Substitutions in a nanobody against a DUF2218 protein

The target was a DUF2218 domain-containing protein from Rhodocyclales, possibly a single domain of it: MIQLQTRFAAAEPGKMILKLCKHFRHKVPTVFDATRGEVDFQPGRCVLSAEVDAVHVYIEGADNKEIGRMQYVLDDHVRRFLRASTLVLHWSEAQADTTAPRA

The starting nanobody, numbered sequentially like the target rather than by an antibody scheme: QVQLVESGGGLVQAGDSLRVSCAGSGFDFRMYEMGWFRQAPGKEREFVASISLLGRTNYADSVRGRFTISRDNAESMMYLQMNSLKPEDTAVYYCAATRRYIRNRNAVANWDYWGQGTQVTVSS

A model of the two together, with the target as the first chain:
Amino acid sequence: MIQLQTRFAAAEPGKMILKLCKHFRHKVPTVFDATRGEVDFQPGRCVLSAEVDAVHVYIEGADNKEIGRMQYVLDDHVRRFLRASTLVLHWSEAQADTTAPRA
Amino acid sequence: QVQLVESGGGLVQAGDSLRVSCAGSGFDFRMYEMGWFRQAPGKEREFVASISLLGRTNYADSVRGRFTISRDNAESMMYLQMNSLKPEDTAVYYCAATRRYIRNRNAVANWDYWGQGTQVTVSS
């Protein structure tokens, strides 16, 4: 399981999540509200979360092919929806939960 | 206020089936990942199964093929169908929920809300 994350600036993160998820809902299973969205890229899972002045994007997939497809689609759509043709998303490994005890 | 209430536990014989349920209230049920954990006497609480917002399931290896997790968002219910029960399945079964993405579903700390538990006892 490969797990990556990225973050991009957005003046209105909740509106951006709604825009992206309304678009994706036409193509793939998607559930969302104004603060969070989950998208099933079939295969691959994406979670969008609203932050202060940013959208956090998490993806998980079984292999590099699934991950690469989701990165390509997300990079393209974010660039188009922000009208920022030179924007480059920087993907990194997803961080461990900071509050996880060793139960 | 988030509330999770388990039900359907009981005493059964090895090889029997049992279905436990979790009722959620006080939150938008469809926007939470839901899960089942269990704790046997003298043991650590362990992951059993989870189901995402869109119905993607995950199972612990010890229950894969025997247990089935499901959800009914319209009724705010989650279920665990437990088939081919073994004495080793004896435990208190806990419902759990979170809005966070879950990198490690096995970690108890990644789950924000918990029920009180329901006892399942499997006699040999």

All structures and binding effects here were computed, not measured, and may be mistaken.

The first trial changed the binder's Ser52 to Asn, Arg56 to Asp and Tyr101 to Met. In CDR2, Ser52 had hydrogen-bonded to the target's Glu38, while Arg56 formed a salt bridge with Asp40 and lay against Arg45. Tyr101, in CDR3, rested on the target's Val47, His56 and Tyr58. Against the starting design, which served as the reference, predicted binding was worse. Asn52 lost the hydrogen bond, Met101 missed His56, and Asp56 put a negative charge beside Asp40. Turning attraction into repulsion probably hurt, though all three substitutions gave something up.

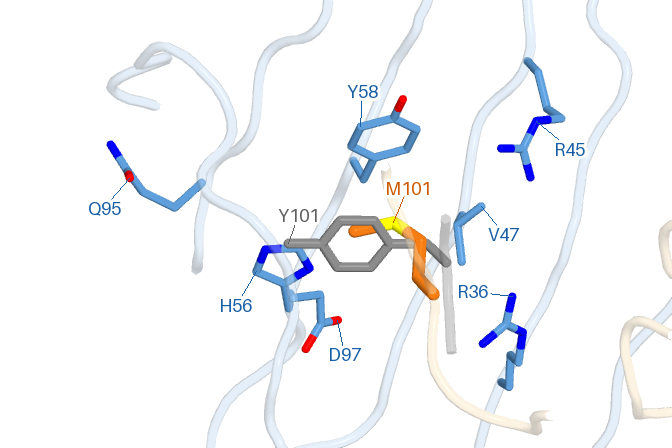
Tyr101 to Met near the target's Val47, His56 and Tyr58, with the old side chain gray, the new one orange and target residues blue. The close-ups each come from a single predicted structure, whose polar contacts are dashed; the text follows the consensus of the predictions, so the two can differ.

The second trial combined Ser52 to Arg, Leu54 to Tyr and Arg99 to Lys. Ser52's partner was again Glu38, and Leu54 spread across the target's Pro29 to Val31 and Glu38 to Asp40. Arg99, in CDR3, had a salt bridge to the target's Asp33 and hydrogen bonds to Thr35 and, through the backbone, Arg36. The takeaway was a large predicted drop in binding. The variant could not be placed reliably on the target. Two bulkier side chains may have crowded CDR2, but the lysine could also have contributed.

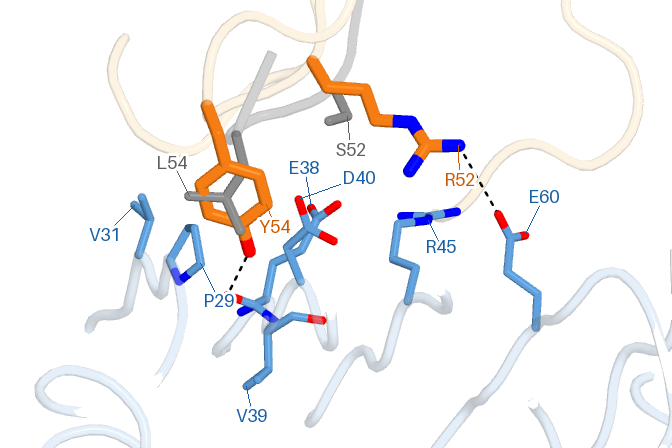
Leu54 to Tyr and Ser52 to Arg, with the target's Pro29, Val31, Glu38 and Asp40.

The third trial tested Leu54 to Ala and Arg100 to Gly. Leu54 had that broad footprint, whereas Arg100 only grazed the target's Arg36, Asp97 and Thr99. Were the binder to take on both, it would be expected to bind better. Ala54 still touched the target's Pro29 and Glu38 and gained a backbone hydrogen bond to Glu38, while Gly100 made no lasting contact. A smaller side chain may have let the CDR2 backbone settle against the target's strand, and removing Arg100 may have eased repulsion from Arg36. This variant became the reference.

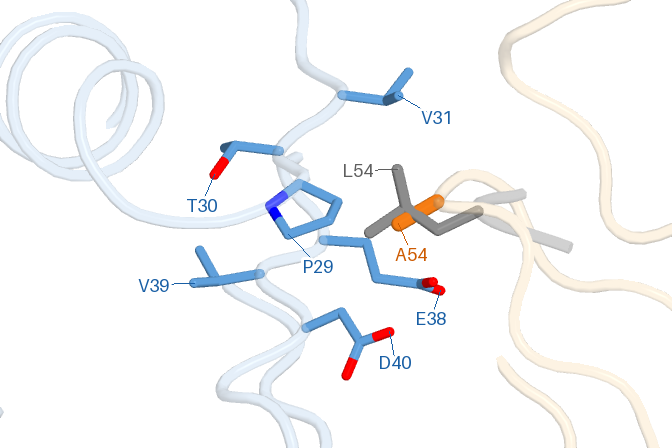
Leu54 to Ala beside the target's Pro29 to Val31 and Glu38 to Asp40.

The fourth trial paired Arg56 to Lys with Tyr101 to Gly. Arg56 now reached the backbone of the target's Gly44 as well as Asp40 and Arg45, and Tyr101 still covered Val47, His56 and Tyr58. With these in place, the modelled binder plausibly bound worse. Lys56 kept only the Arg45 contact, and Gly101 had no stable partner. Charge alone apparently could not reproduce the bonds made by arginine's forked tip, though losing the tyrosine ring could equally explain the decline.

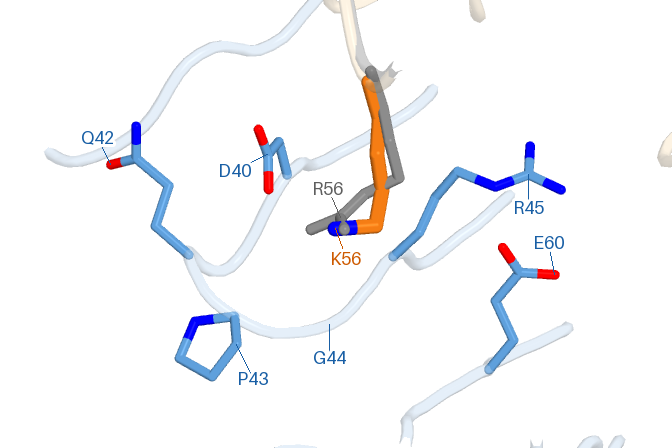
Arg56 to Lys near the target's Asp40, Gly44 and Arg45.

The fifth trial moved to CDR1, with Arg30 to Lys and Met31 to Thr. Arg30 had hydrogen-bonded to the backbone of the target's Phe32. Met31 nestled against Phe32, Asp33 and Arg36, with a backbone hydrogen bond to Arg36. Compared with the reference, the prediction came out far worse, and no trustworthy complex emerged. Short, branched threonine may have been unable to fill methionine's space, but this trial could not separate the two substitutions.

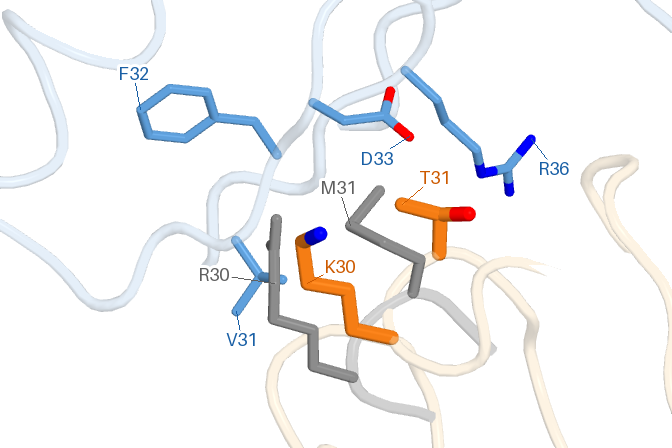
Met31 to Thr and Arg30 to Lys, with the target's Val31, Phe32, Asp33 and Arg36.

The sixth trial tried Tyr101 to Phe and Ile102 to Leu in CDR3. Tyr101 sat on its usual patch, and Ile102 made a backbone hydrogen bond to the target's Arg45. The upshot was that predicted binding held about steady. Phe101 kept Val47, His56 and Tyr58, suggesting that the ring mattered more than the hydroxyl. Leu102 merely brushed Arg45 and Tyr58, and the binder's Glu33 lost its salt bridge to Arg45 with no evident cost. The reference stayed unchanged.

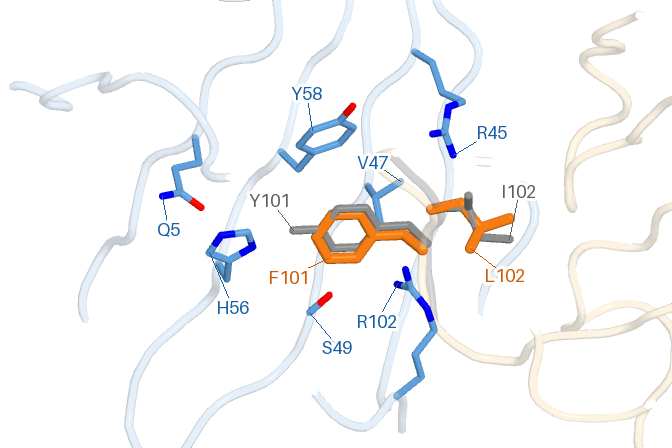
Tyr101 to Phe and Ile102 to Leu near the target's Arg45, Val47, His56 and Tyr58.

The seventh trial joined Met31 to Phe with Tyr101 to Phe. The methionine had lain along the target's Phe32, Asp33 and Arg36, and the tyrosine on Val47, His56 and Tyr58. Adopting both would mean a large loss of predicted binding. The model found no convincing arrangement of the two proteins. Since Phe101 had just been tolerated, suspicion fell on Phe31, whose rigid ring may not have fitted where a flexible chain did.

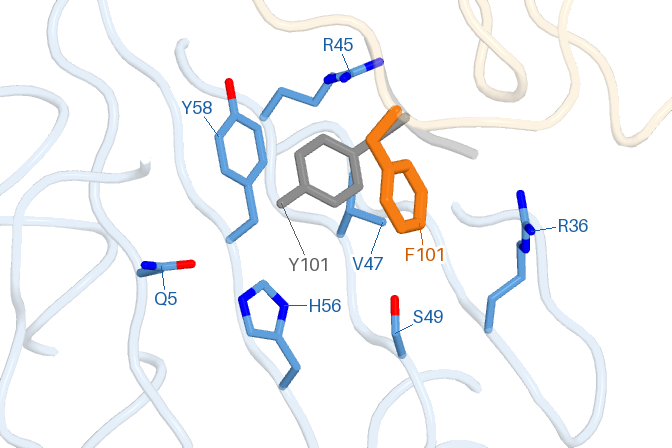
Tyr101 to Phe, with the target's Val47, His56 and Tyr58.

The eighth trial made Arg30 to Lys and Ile102 to Arg. The old residues had hydrogen bonds involving backbone atoms, to the target's Phe32 and Arg45 respectively. So modified, the binder plausibly bound better in the model. Lys30 leaned on the target's Val31, and Arg102 formed a salt bridge with Asp97, in a loop near the target's C-terminus. That charge pairing was a likely source of the gain, although Lys30 could have shared in it. The improvement came despite the binder's Glu33 and Arg99 losing their salt bridges. Both substitutions entered the reference, and the tolerance of Lys30 pointed to Thr31 as the earlier problem.

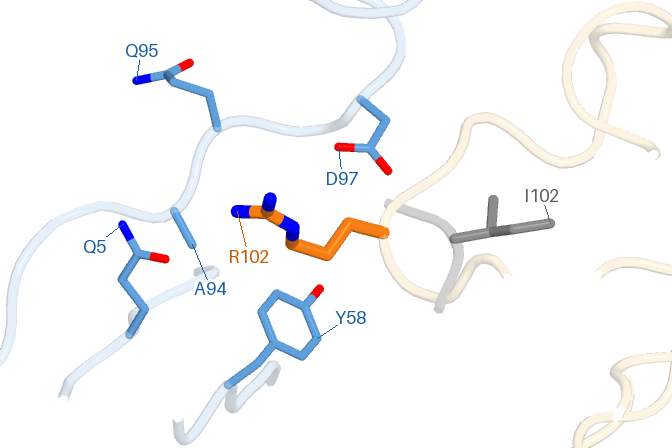
Ile102 to Arg near the target's Tyr58, Gln95 and Asp97.

The ninth trial took Met31 to Ile and Arg102 to Ile. Met31 retained its contacts with the target's Phe32, Asp33 and Arg36, and Arg102 was paired with Asp97. Next to the reference, this variant was predicted to be far worse, with no dependable binding geometry. Isoleucine at 102 could not form the salt bridge, but earlier references had bound in the model with it there. The branched Ile31 therefore seemed the likelier cause of so large a fall.

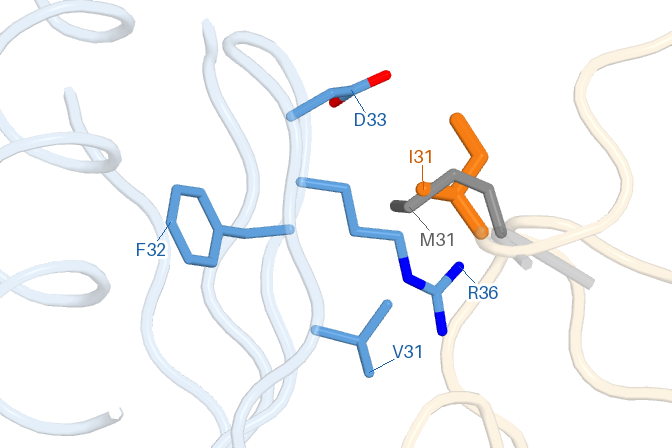
Met31 to Ile beside the target's Phe32, Asp33 and Arg36.

The tenth trial involved Tyr101 to Ile and Arg103 to His. Tyr101 now touched the target's Val47 and Tyr58 and made a backbone hydrogen bond to Arg45, while Arg103 only skimmed Asp97. The lesson here was that predicted binding deteriorated. His103 gained a hydrogen bond to the target's Gln3 and contact with Ala96, but Ile101 kept only Tyr58. A compact aliphatic side chain probably covered this strand surface less well than a flat ring.

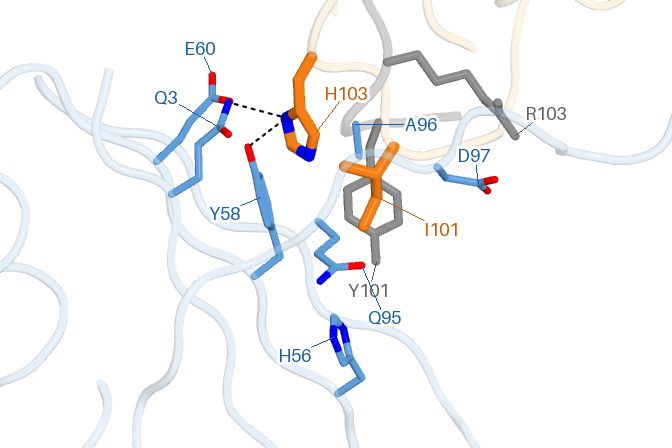
Arg103 to His and Tyr101 to Ile, with the target's Gln3, Tyr58 and Ala96.

The eleventh trial changed Leu53 to Phe and Arg99 to Tyr. Leu53, in CDR2, had rested against the target's Val31 and Glu38. Arg99 lay along the target's Arg36, making a backbone hydrogen bond despite their like charges. Were both introduced, the expected result would be weaker binding. Phe53 extended its contacts to Arg36 and Gly37, and Tyr99 kept the backbone bond. Elsewhere, the binder's Glu33 regained its salt bridge, but Ala54 left Pro29 and Arg102 lost its bridge to Asp97. The larger rings may have bought local contact by disturbing the fit elsewhere.

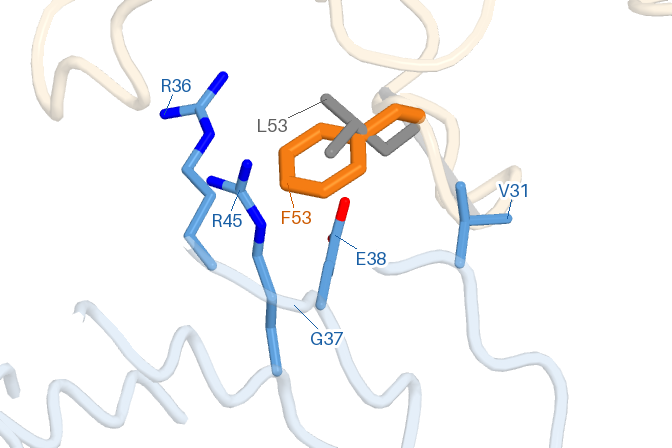
Leu53 to Phe near the target's Val31, Arg36, Gly37 and Glu38.

The twelfth trial brought together Leu53 to Ile, Arg99 to Leu and Arg103 to Gly. Leu53 had touched the target's Val31 and Glu38, Arg99 its Arg36, and Arg103, faintly, its Asp97. With all three, the binder plausibly bound far worse, according to the prediction. No well-defined complex remained to explain why. Altered branching at 53 and the loss of two arginines from CDR3 were both possible causes.

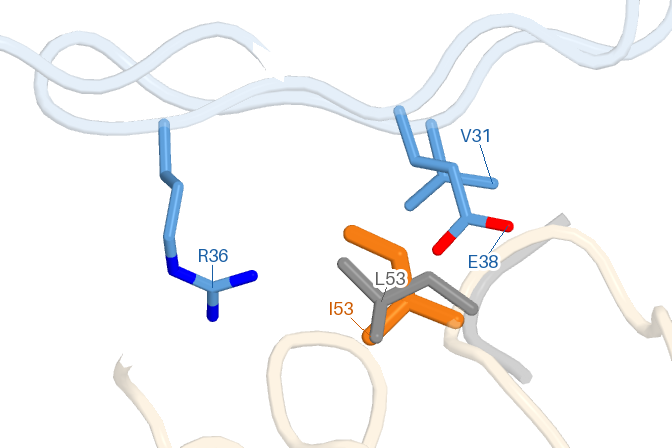
Leu53 to Ile, with the target's Val31, Arg36 and Glu38.

The thirteenth trial examined Arg99 to Val and Tyr101 to Ser. These residues had backbone hydrogen bonds to the target's Arg36 and Arg45 respectively, and the tyrosine also covered Val47 and Tyr58. Relative to the reference, computed binding was worse. Val99 still touched Arg36 but without the hydrogen bond, and Ser101 hardly reached the target. Removing the like charge at 99 apparently did not compensate for the lost bonds and ring.

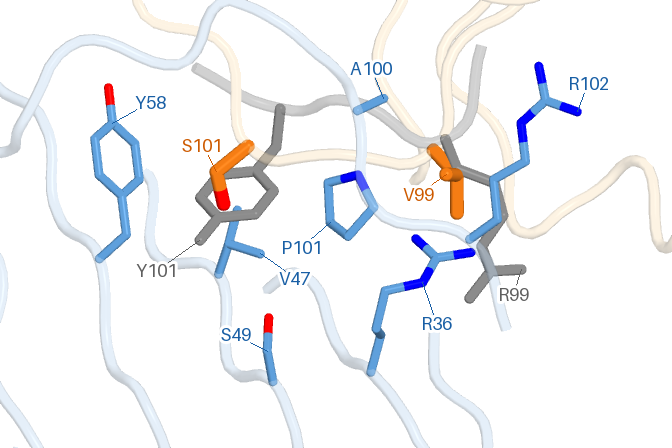
Tyr101 to Ser and Arg99 to Val near the target's Arg36, Val47 and Tyr58.

The fourteenth trial tested Arg56 to Ser and Arg102 to Ser. The arginines had formed salt bridges with the target's Asp40 and Asp97 respectively. The message from the model was that binding declined. Ser56 only grazed the target's Arg45, Ser102 made no persistent contact, and the binder shifted. New hydrogen bonds from its Leu53 and Arg99 did not make up the difference, suggesting that at least one of those charge pairs helped anchor it.

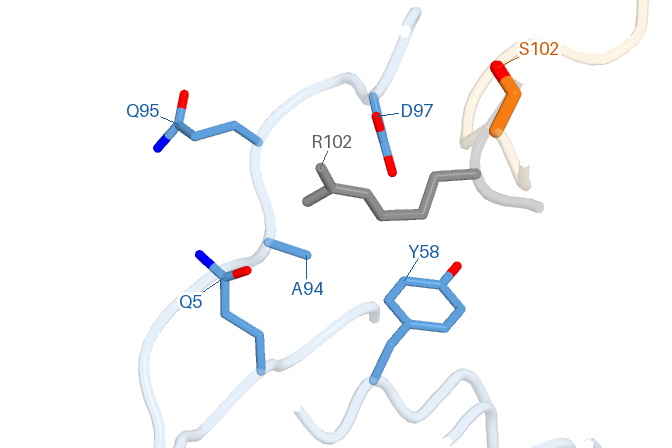
Arg102 to Ser, with the target's Tyr58, Gln95 and Asp97.

The fifteenth trial used Met31 to Leu and Arg102 to Leu. Met31 had engaged the target's Phe32, Asp33 and Arg36, and Arg102 its Asp97. Taking on this pair would be expected to bring a large loss of binding. Leu31 still touched Phe32 and Asp33 but lost Arg36, including the backbone hydrogen bond, and Leu102 made only glancing contacts. Every variant lacking Met31 had fared far worse, suggesting a need for its long, unbranched shape, although it was never changed alone.

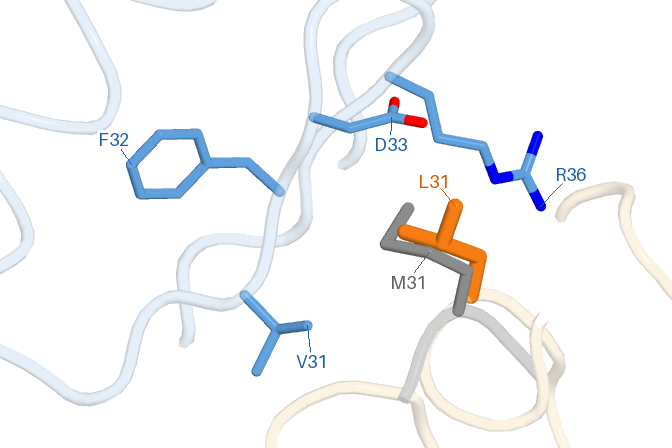
Met31 to Leu beside the target's Phe32, Asp33 and Arg36.

The sixteenth trial returned Ala54 to Leu and Arg102 to Ile. Ala54 had touched the target's Pro29 and made a backbone hydrogen bond to Glu38, while Arg102 held Asp97. With the starting residues restored, the modelled binder plausibly bound worse. Leu54 recovered its wide footprint without the hydrogen bond, Ile102 found no steady partner, and the binder moved. The binder's Glu33 and Arg99 regained their salt bridges, but these were apparently worth less than the interactions given up.

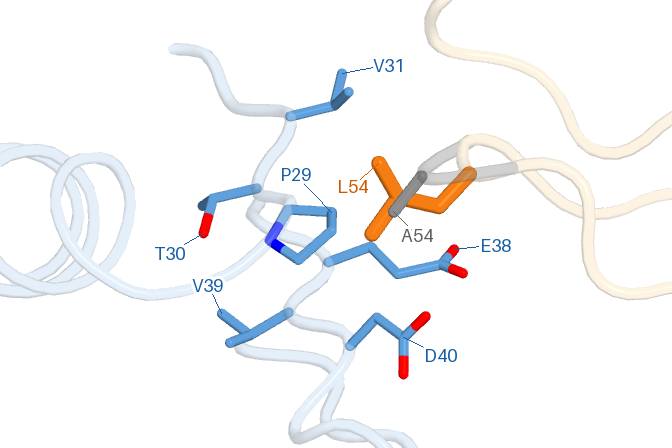
Ala54 to Leu near the target's Pro29 to Val31 and Glu38 to Asp40.

The seventeenth trial combined Leu53 to Tyr, Arg56 to Leu and Arg105 to Lys. Leu53 had met the target's Val31 and Glu38, Arg56 bonded to Asp40 and Gly44, and Arg105 sat near the like-charged Arg45. Measured against the reference's prediction, this one was far worse. The binder's position could not be established. Leucine could not have kept Arg56's polar bonds, and tyrosine may have crowded position 53, but neither effect was isolated.

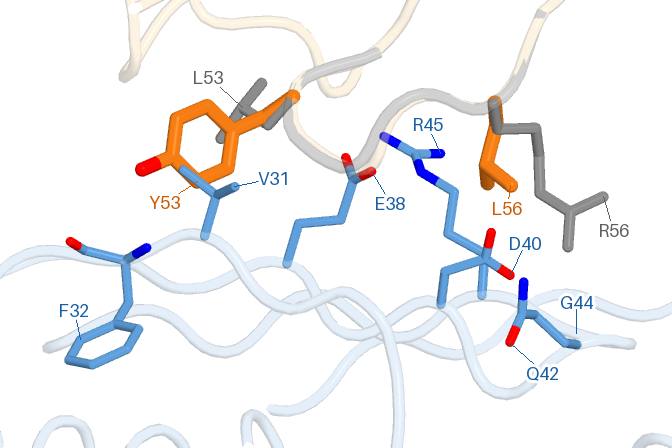
Leu53 to Tyr and Arg56 to Leu, overlaid on the reference's pose, with the target's Val31, Glu38, Asp40 and Gly44.

The eighteenth trial changed Glu33 to Arg in CDR1, and Asn104 to Asp and Asn110 to Asp in CDR3. None of the old residues had a lasting target contact in the reference. The takeaway was that predicted binding improved. Asp104 just brushed the target's Gln3 and the other two made no steady contact, so direct interactions did not explain the gain. The binder shifted, however. Its Arg102 traded the Asp97 salt bridge for hydrogen bonds to Gln3 and the backbone of Gln95, and its Arg103 formed a salt bridge with Glu60. The redistributed charges may have repositioned CDR3, and all three substitutions were kept.

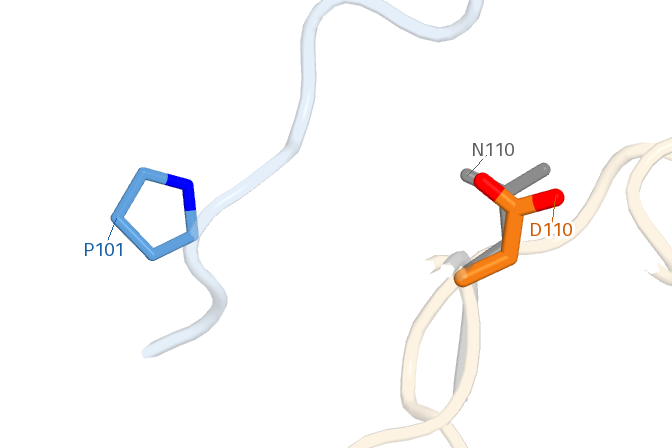
Asn110 to Asp, with the target's Pro101.

That variant was the best overall, predicted to bind far better than the start and with a confidently modelled interface. It carried Lys30, Arg33, Ala54, Gly100, Arg102, Asp104 and Asp110, giving this sequence: QVQLVESGGGLVQAGDSLRVSCAGSGFDFKMYRMGWFRQAPGKEREFVASISLAGRTNYADSVRGRFTISRDNAESMMYLQMNSLKPEDTAVYYCAATRGYRRDRNAVADWDYWGQGTQVTVSS

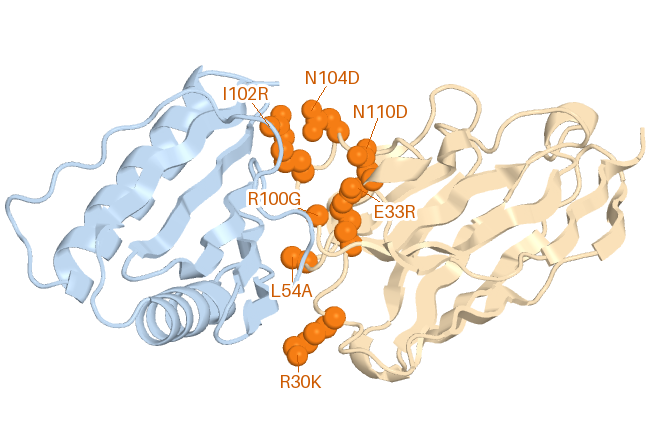
The whole final complex, with the target pale blue, the binder pale orange and side chains that differ from the start as orange spheres.

For this target, the predictions favored a binder with flexible, unbranched Met31 against the target's Phe32, Asp33 and Arg36. In CDR2 they favored small Ser52 and Ala54 hydrogen-bonding to the target's Glu38, Leu53 against Val31, and Arg56 reaching Asp40 and Gly44. In CDR3 they favored Arg99 along the target's Arg36, an aromatic ring at 101 over Val47 and Tyr58, Arg102 near Gln3, Gln95 and Asp97, and Arg103 paired with Glu60.

The predictions disfavored branched or aromatic replacements at binder position 31, extra bulk at 52 to 54, a non-aromatic residue at 101, and replacing the arginines at 56, 99 or 102. Because substitutions always came in groups, these preferences remain inferences, best supported where several different variants agreed.